The target is the nucleotide exchange factor GrpE from Bacteroidota.

Target sequence: MEAIIGIINQVHEVNQKLETKGDLINVSRNISRIKHHLEELGYTFHNPINEDYNDTRTDCEANIIGDFTEGKMYISKVIKPIIFTETNNAPNIIQKAVVIVEQKPE

Starting binder sequence: QRRRGAKTPEELAAERKRKALADEKTQARFMLVWLVKKYRRYKRENPDDQGAIRAALREFKRQYKINSKRYAAAIDRVDKQKEKLVAIRAAQ

Predicted structure:
């Protein structure tokens, strides 16, 4: 389990680089195939980038930038994705995301 | 006075309940994420069977509707508990 989590975290990092720098050498297809193989092994991950954040979501460990007690927050960077498996036809979270949160512009 | 530096037992219990409800809300949301992923995987694995795809879509829609209602109810419970916690803090 720990090794597969490590693989998923690396796949996430590669995805972030592809989205930032573009897929100049056409490797997105290979990453997609890796994701499908991980799903066949029972592991799925979710990248919560740009989602709303508040203290009632328990799928993330948040690092908050700024000293805000109120205001709308969002996930501005995802260091590690949410990883979950299927148990009894329901998702089971095995890694909380590690994220950076900021106040929404506006 | 203690309210600024320490929490009362009532406040701590209300916070524990809010946390438990937040966990339920998170699980309900992830059921929706999981249902979408399950349908997409089924369609990907069975690309040439349009009848099977249509049947899977109907079942996905049925389950998504049920679980959307569960998620909405979970949101409401968390919101009500937050209001209760605010009231507890104000009374102390």
């Amino acid at each position: 389990m720990e090794a597969i989590i490590g693989i998923i975290n690396q796949v996430h990092e590669v995805n972030q680089k592809l989205e930032t720098k573009g897929d100049l050498i056409n490797v997105s297809r290979n990453i997609s195939r890796i994701k499908h193989h991980l799903e066949e092994l029972g592991y799925t991950f979710h990248n919560p980038i740009n989602e709303d954040y508040n203290d009632t979501r328990t799928d993330c460990e948040a690092n908050i930038i700024g000293d805000f007690t109120e205001g709308k927050m969002y996930i501005s960077k995802v260091i590690k994705p949410i990883i979950f498996t299927e148990t009894n036809n329901a998702p089971n979270i095995i890694q909380k995301a590690v994220v950076i949160v900021e106040q929404k512009p506006e | 006075q203690r309210r600024r530096g320490a929490k009362t037992p009532e406040e701590l219990a209300a916070e524990r309940k809010r946390k438990a409800l937040a966990d339920e809300k998170t699980q309900a949301r992830f059921m929706l994420v999981w249902l979408v992923k399950k349908y997409r995987r089924y369609k990907r694995e069975n690309p040439d069977d349009q009848g099977a795809i249509r049947a899977a879509l109907r079942e996905f829609k049925r389950q998504y509707k049920i679980n959307s209602k569960r998620y909405a109810a979970a949101i409401d419970r968390v919101d009500k508990q937050k209001e209760k916690l605010v009231a507890i803090r104000a009374a102390q």

All structures and binding effects described here are computed predictions, and none is an experimental measurement.

The first mutant makes two replacements in the starting binder, K25->V and R41->M. K25 hydrogen-bonds to target T56, and R41 to the backbone of target E39. Predicted affinity falls, and the starting design remains the baseline. The mutant cannot be placed reliably on the target. Neither new side chain can donate a hydrogen bond, which may explain the loss, but their effects cannot be separated.

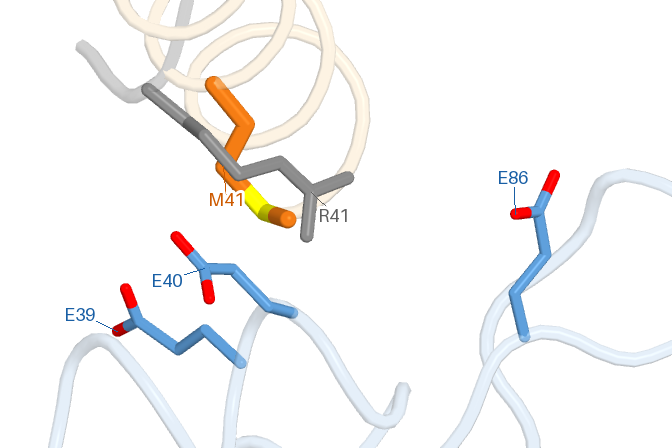
R41->M near target E39, E40 and E86, with the old side chain in gray, the new one in orange and target residues in blue. In every panel, a dashed line is a polar contact in that particular model; only those that persist from model to model count as bonds in the text.

R18->K changes a residue on the binder's first helix that forms a salt bridge with target D55. Computed binding is about the same, and the replacement is not kept. Lysine makes the same bridge, suggesting that either positive side chain can serve here.

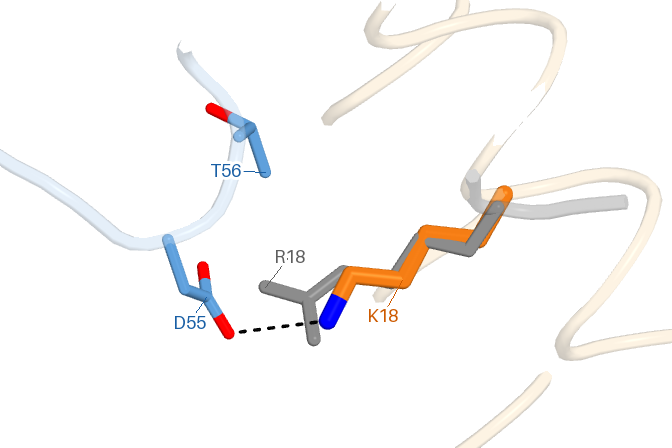
R18->K beside target D55 and T56.

D23->K and K25->R are made together. Binder D23 hydrogen-bonds to target T58 and rests against it, while K25 bonds to target T56. The pair is predicted to destabilize the complex greatly. No dependable pose emerges, so the cause is uncertain: charge reversal at 23 or the larger head group at 25 could disturb the fit around these threonines.

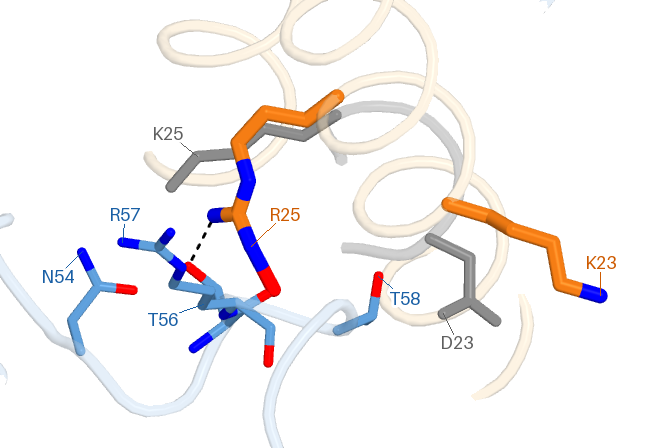
D23->K and K25->R with target N54, T56, R57 and T58.

R44->N replaces an arginine that lies against target H36, hydrogen-bonds to it and forms a salt bridge with target E39. Computed binding goes down. The mutant's position on the target is uncertain, but asparagine is neutral and probably too short to do the same work.

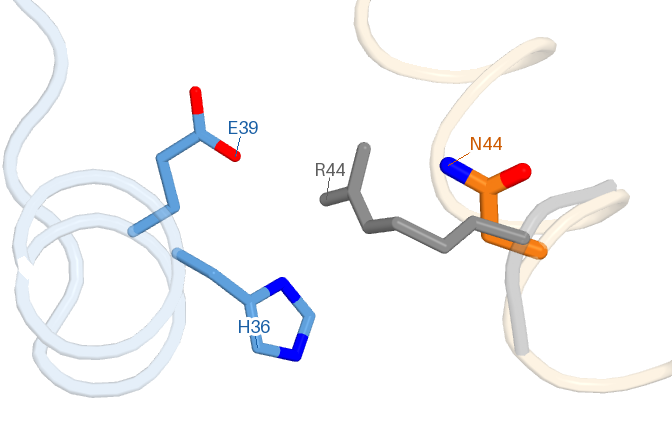
R44->N near target H36 and E39.

The next mutant combines A22->Y and W34->N. Binder A22 sits against target T56, and W34 covers target F84, E86 and P91. Predicted affinity falls sharply. Without a trustworthy pose, two explanations remain open: tyrosine may crowd T56, and asparagine gives up the broad surface of the tryptophan ring.

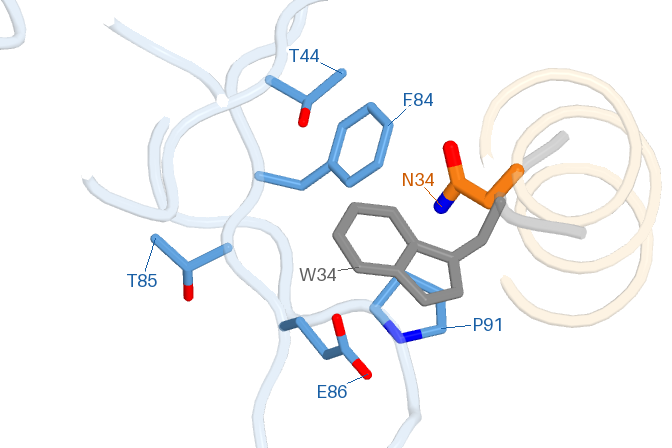
W34->N, with the mutant overlaid on the baseline pose, near target T44, F84, E86 and P91.

F30->L and K37->R both lie on the first helix. Binder F30 contacts target H46, D59, I82, F84, P91 and I93, while K37 leans on target T44 and F84. Computed binding goes up by a large margin, and this mutant becomes the baseline. L30 keeps to the nonpolar target residues F84, P91 and I93. R37 still touches T44 and adds a hydrogen bond to the backbone of target F45, although it approaches the positive charge of target K35. Leucine may fit the hydrophobic patch more comfortably than a ring that also presses on polar neighbors, but this mutant alone cannot assign the credit.

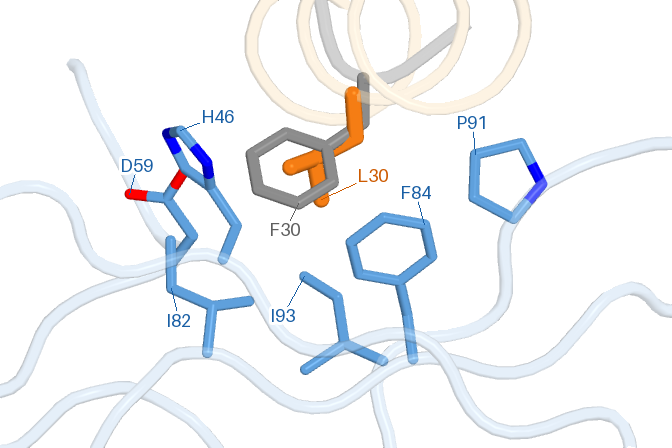
F30->L among target H46, D59, I82, F84, P91 and I93.

Q27->V alters a binder residue that only grazes target P91 and I93. Predicted affinity holds steady, so Q27 stays. Valine settles against P91 while binder M31 loses contact with target A90, possibly an even trade.

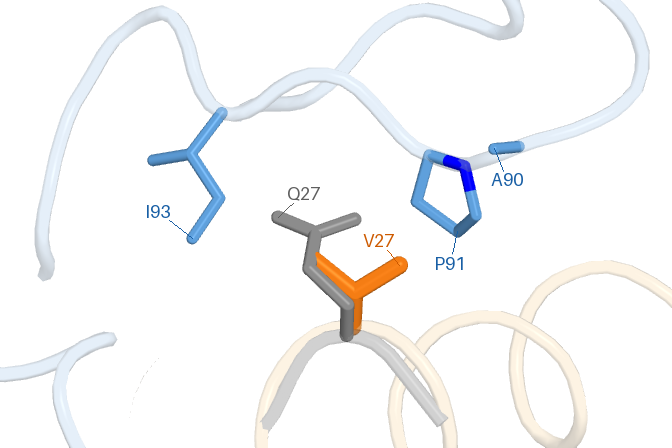
Q27->V beside target A90, P91 and I93.

R18->V is paired with M31->F. In the baseline, R18 bridges to target D55, and M31 lies on target A90 and P91. There is no clear change in computed binding, and the pair is not adopted. V18 merely brushes target T56, F31 meets target N89 and P91, and binder K82 takes up a salt bridge with D55. The replacements could each be neutral, or their effects could cancel.

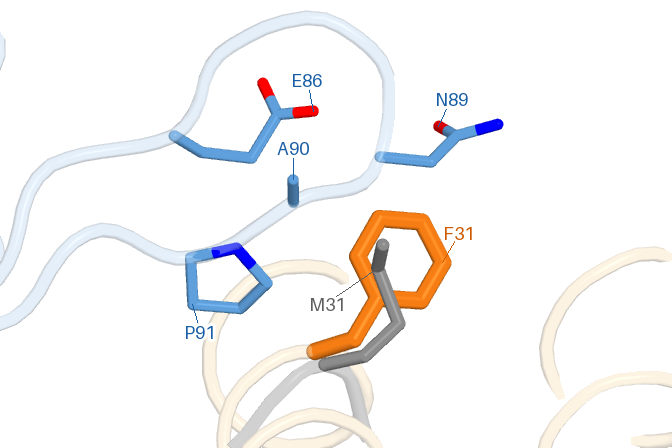
M31->F with target E86, N89, A90 and P91.

D23->L and K25->H replace the binder residues that touch and hydrogen-bond to target T58 and T56, respectively. Together they are predicted to destabilize the complex. L23 hardly reaches T58, and H25 stays against T56 without bonding to it. The lost hydrogen bonds are a likely cause, since threonine hydroxyls benefit from well-placed polar partners.

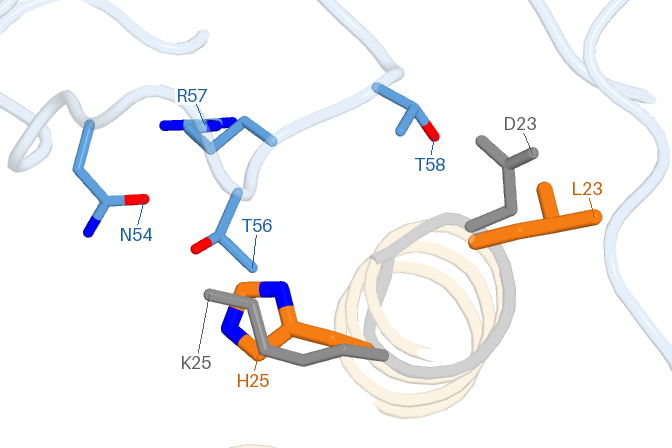
D23->L and K25->H near target N54, T56, R57 and T58.

R37->K restores the starting residue where arginine touches target T44, bonds to the backbone of target F45 and sits near target K35. Predicted affinity is essentially unchanged, and the baseline keeps R37. Lysine makes the same backbone bond and contacts target T44 and H46. Because this mutant differs from the starting design only by F30->L, the leucine appears to account for the earlier large gain.

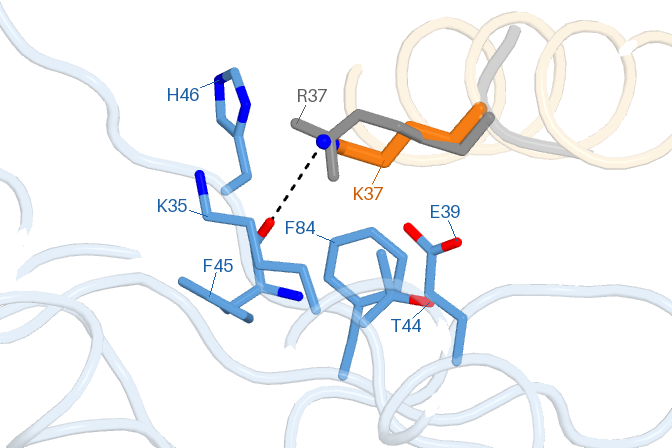
R37->K among target K35, E39, T44, F45, H46 and F84.

R29->A shortens a binder side chain that forms a salt bridge with target E51 but also lies close to the positive target R57. Computed binding goes down steeply. The model finds no convincing arrangement for this mutant. Any relief from charge repulsion is presumably outweighed by losing the bridge, the side chain's bulk, or both.

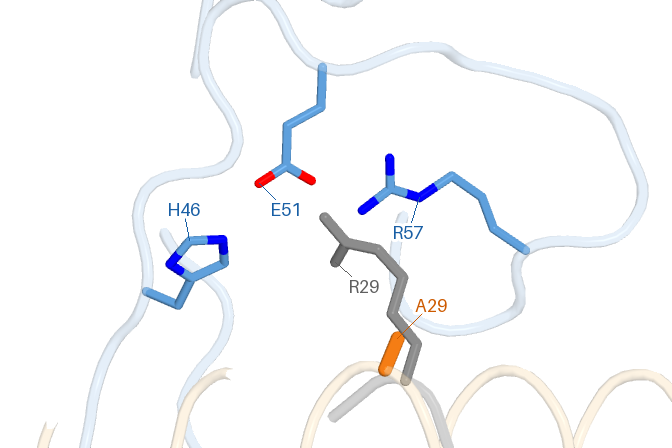
R29->A near target H46, E51 and R57.

K25->H is now made alone, at the lysine that lies along target T56 and hydrogen-bonds to it. Predicted affinity falls. Histidine keeps the contact but loses the bond, and binder D23 no longer nestles against target T58. A new bridge from binder K82 to target D55 does not make up the difference. Lysine's reach probably matters, and this replacement could be enough to explain the loss seen alongside D23->L.

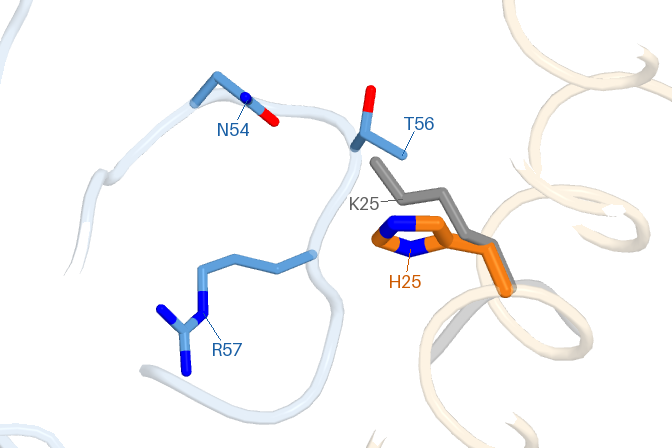
K25->H beside target N54, T56 and R57.

R29->W puts an aromatic ring in place of the arginine that pairs with target E51 near target R57. Computed binding stays about level, and R29 is retained. Tryptophan makes only glancing contact with target H46, E51, R57 and D59. The salt bridge is thus dispensable in this mutant. The contrast with alanine suggests that size matters here, though such light contacts do not fully explain it.

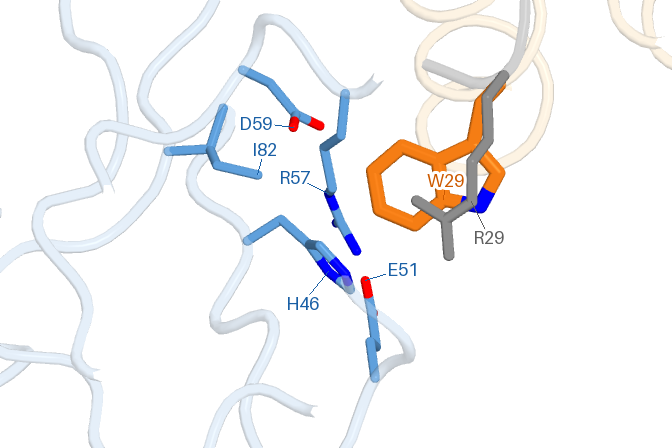
R29->W with target H46, E51, R57, D59 and I82.

M31->V and V78->F affect different binder helices. M31, on the first, touches target A90 and P91, and V78, on the second, touches target T56. The combination is predicted to destabilize the complex severely. V31 retains only P91, and F78 has no lasting contact with the target. Binder R18 and K25 let go of target D55 and T56, while binder Q63 and Y64 meet target N89. This pattern suggests that the binder shifts away from the T56 loop, though either replacement could be responsible.

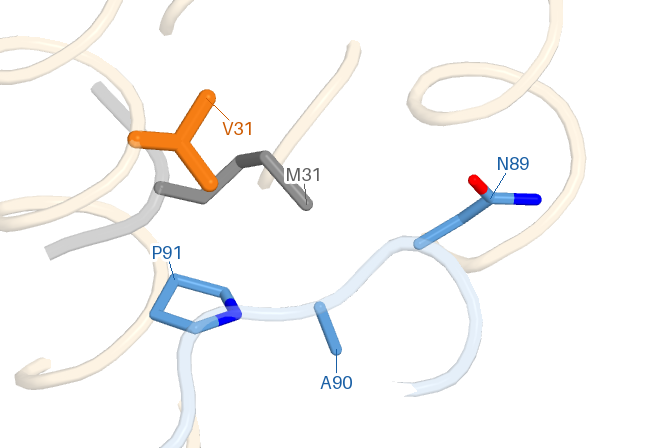
M31->V near target N89, A90 and P91.

A22->L enlarges the small binder residue facing target T56. A large fall in predicted affinity follows. Leucine still touches T56, but binder R18 loses its bridge to target D55, and binder D23 and K25 lose their packing against target T58 and T56. The extra bulk probably holds the helix off this loop, which would also fit the earlier result with tyrosine at 22.

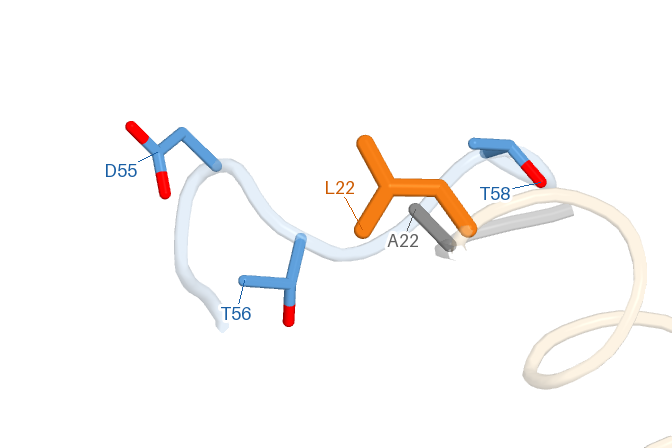
A22->L beside target D55, T56 and T58.

M31->F is made on its own, replacing the methionine that rests on target A90 and P91. It is predicted to stabilize the complex and joins L30 and R37 in the new baseline. F31 lies against target N89 and P91, while binder R37 loses its contact with target T44. Aromatic rings often pack well against proline, a plausible source of the gain. In hindsight, R18->V probably cancels this benefit when the two are combined.

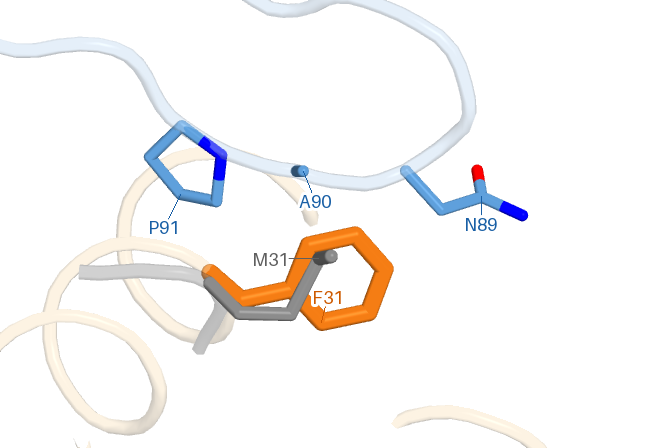
M31->F with target N89, A90 and P91.

R18->Y comes with A52->I. Binder R18 pairs with target D55, whereas A52, on the second helix, has no consistent target contact. Computed binding goes down substantially. Y18 trades the salt bridge for a hydrogen bond to D55 and touches target T56, and I52 remains off the interface. Farther along, binder Q27 loses its hold on target P91, and binder L30 parts from target I82. Tyrosine may reseat the helix, but an effect of I52 on the binder's fold cannot be excluded.

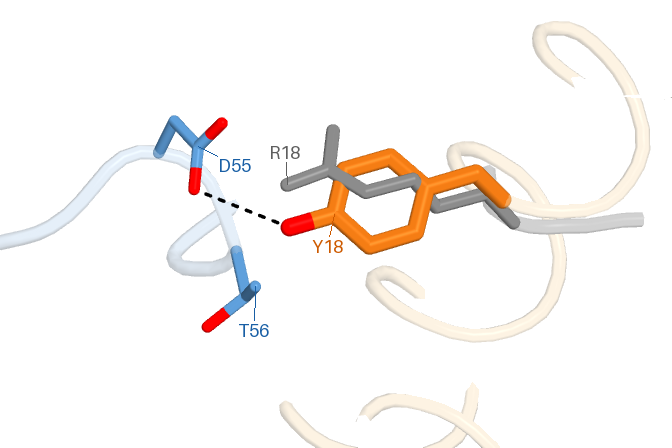
R18->Y near target D55 and T56.

Another mutant joins R18->Y to K82->R, changing the partner of target D55 and a second-helix lysine that makes no stable target contact in the baseline. Predicted affinity falls a long way. Y18 again bonds to D55 and touches target T56, and binder Q27 again leaves target P91, even though R82 supplies a salt bridge to D55. The repeated pattern points toward tyrosine as the cause, although it is never tested alone.

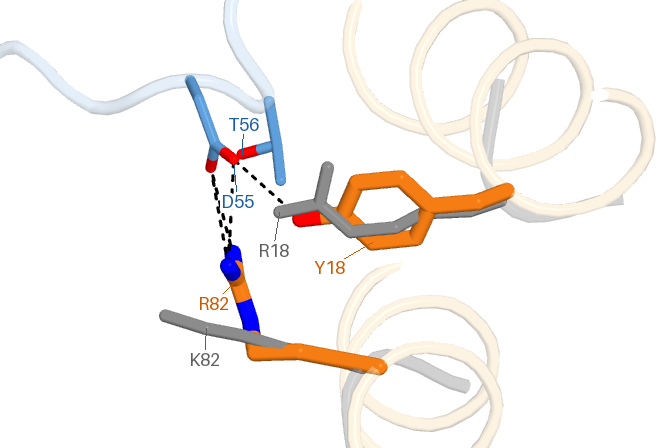
R18->Y and K82->R beside target D55 and T56.

F31->M is combined with K82->R. Binder F31 contacts target N89 and P91, while K82 has no regular partner on the target. Computed binding goes down, so the baseline stands. M31 returns to target A90 and P91, R82 forms no persistent contact, and binder R37 is again near target T44 and the like-charged K35. Losing the ring is the likely reason, given the result of M31->F alone, though R82 may contribute.

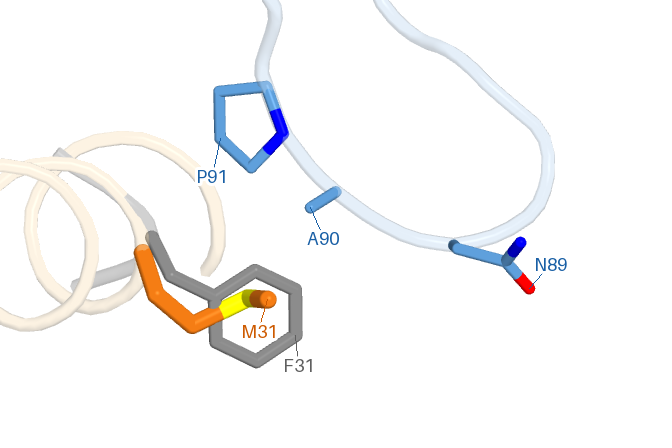
F31->M near target N89, A90 and P91.

The best design overall carries F30->L, M31->F and K37->R. Its predicted affinity is far above that of the starting binder, and its interface is modelled with confidence.

Final binder sequence: QRRRGAKTPEELAAERKRKALADEKTQARLFLVWLVRKYRRYKRENPDDQGAIRAALREFKRQYKINSKRYAAAIDRVDKQKEKLVAIRAAQ

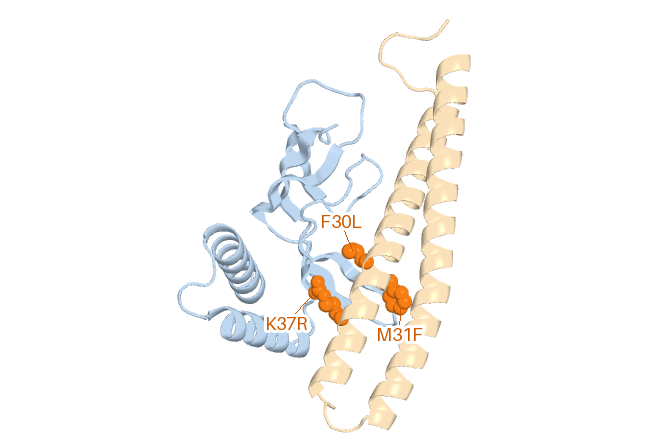
The final complex, with the target in pale blue, the binder in pale orange and the side chains that differ from the start as orange spheres.

The predictions favor a long binder helix with a hydrophobic center and polar contacts on either side. The gains come from the center: leucine at 30 against target I82, F84, P91 and I93, and phenylalanine at 31 against target N89 and P91. Binder V33 and W34 also cover target F84, though neither is tested alone. Position 27 accepts glutamine or valine.

At the target's D55 to T58 loop, the predictions favor arginine or lysine at binder position 18, a small alanine at 22 and a hydrogen-bonding lysine at 25, with binder D23 and T26 bonding to T58 and V78 touching T56. Position 29 appears to need a large side chain, either arginine or tryptophan. Toward the other end, 37 takes arginine or lysine, R41 bonds to the backbone of target E39, and arginine at 44 reaches target H36 and E39.

The replacements to avoid, on these predictions, are bulk at 22, histidine at 25, alanine at 29, phenylalanine at 30 and asparagine at 44, and probably tyrosine or valine at 18. Those at 23, 34, 41 and 78 lower computed binding only in combinations tested, so their individual requirements remain open.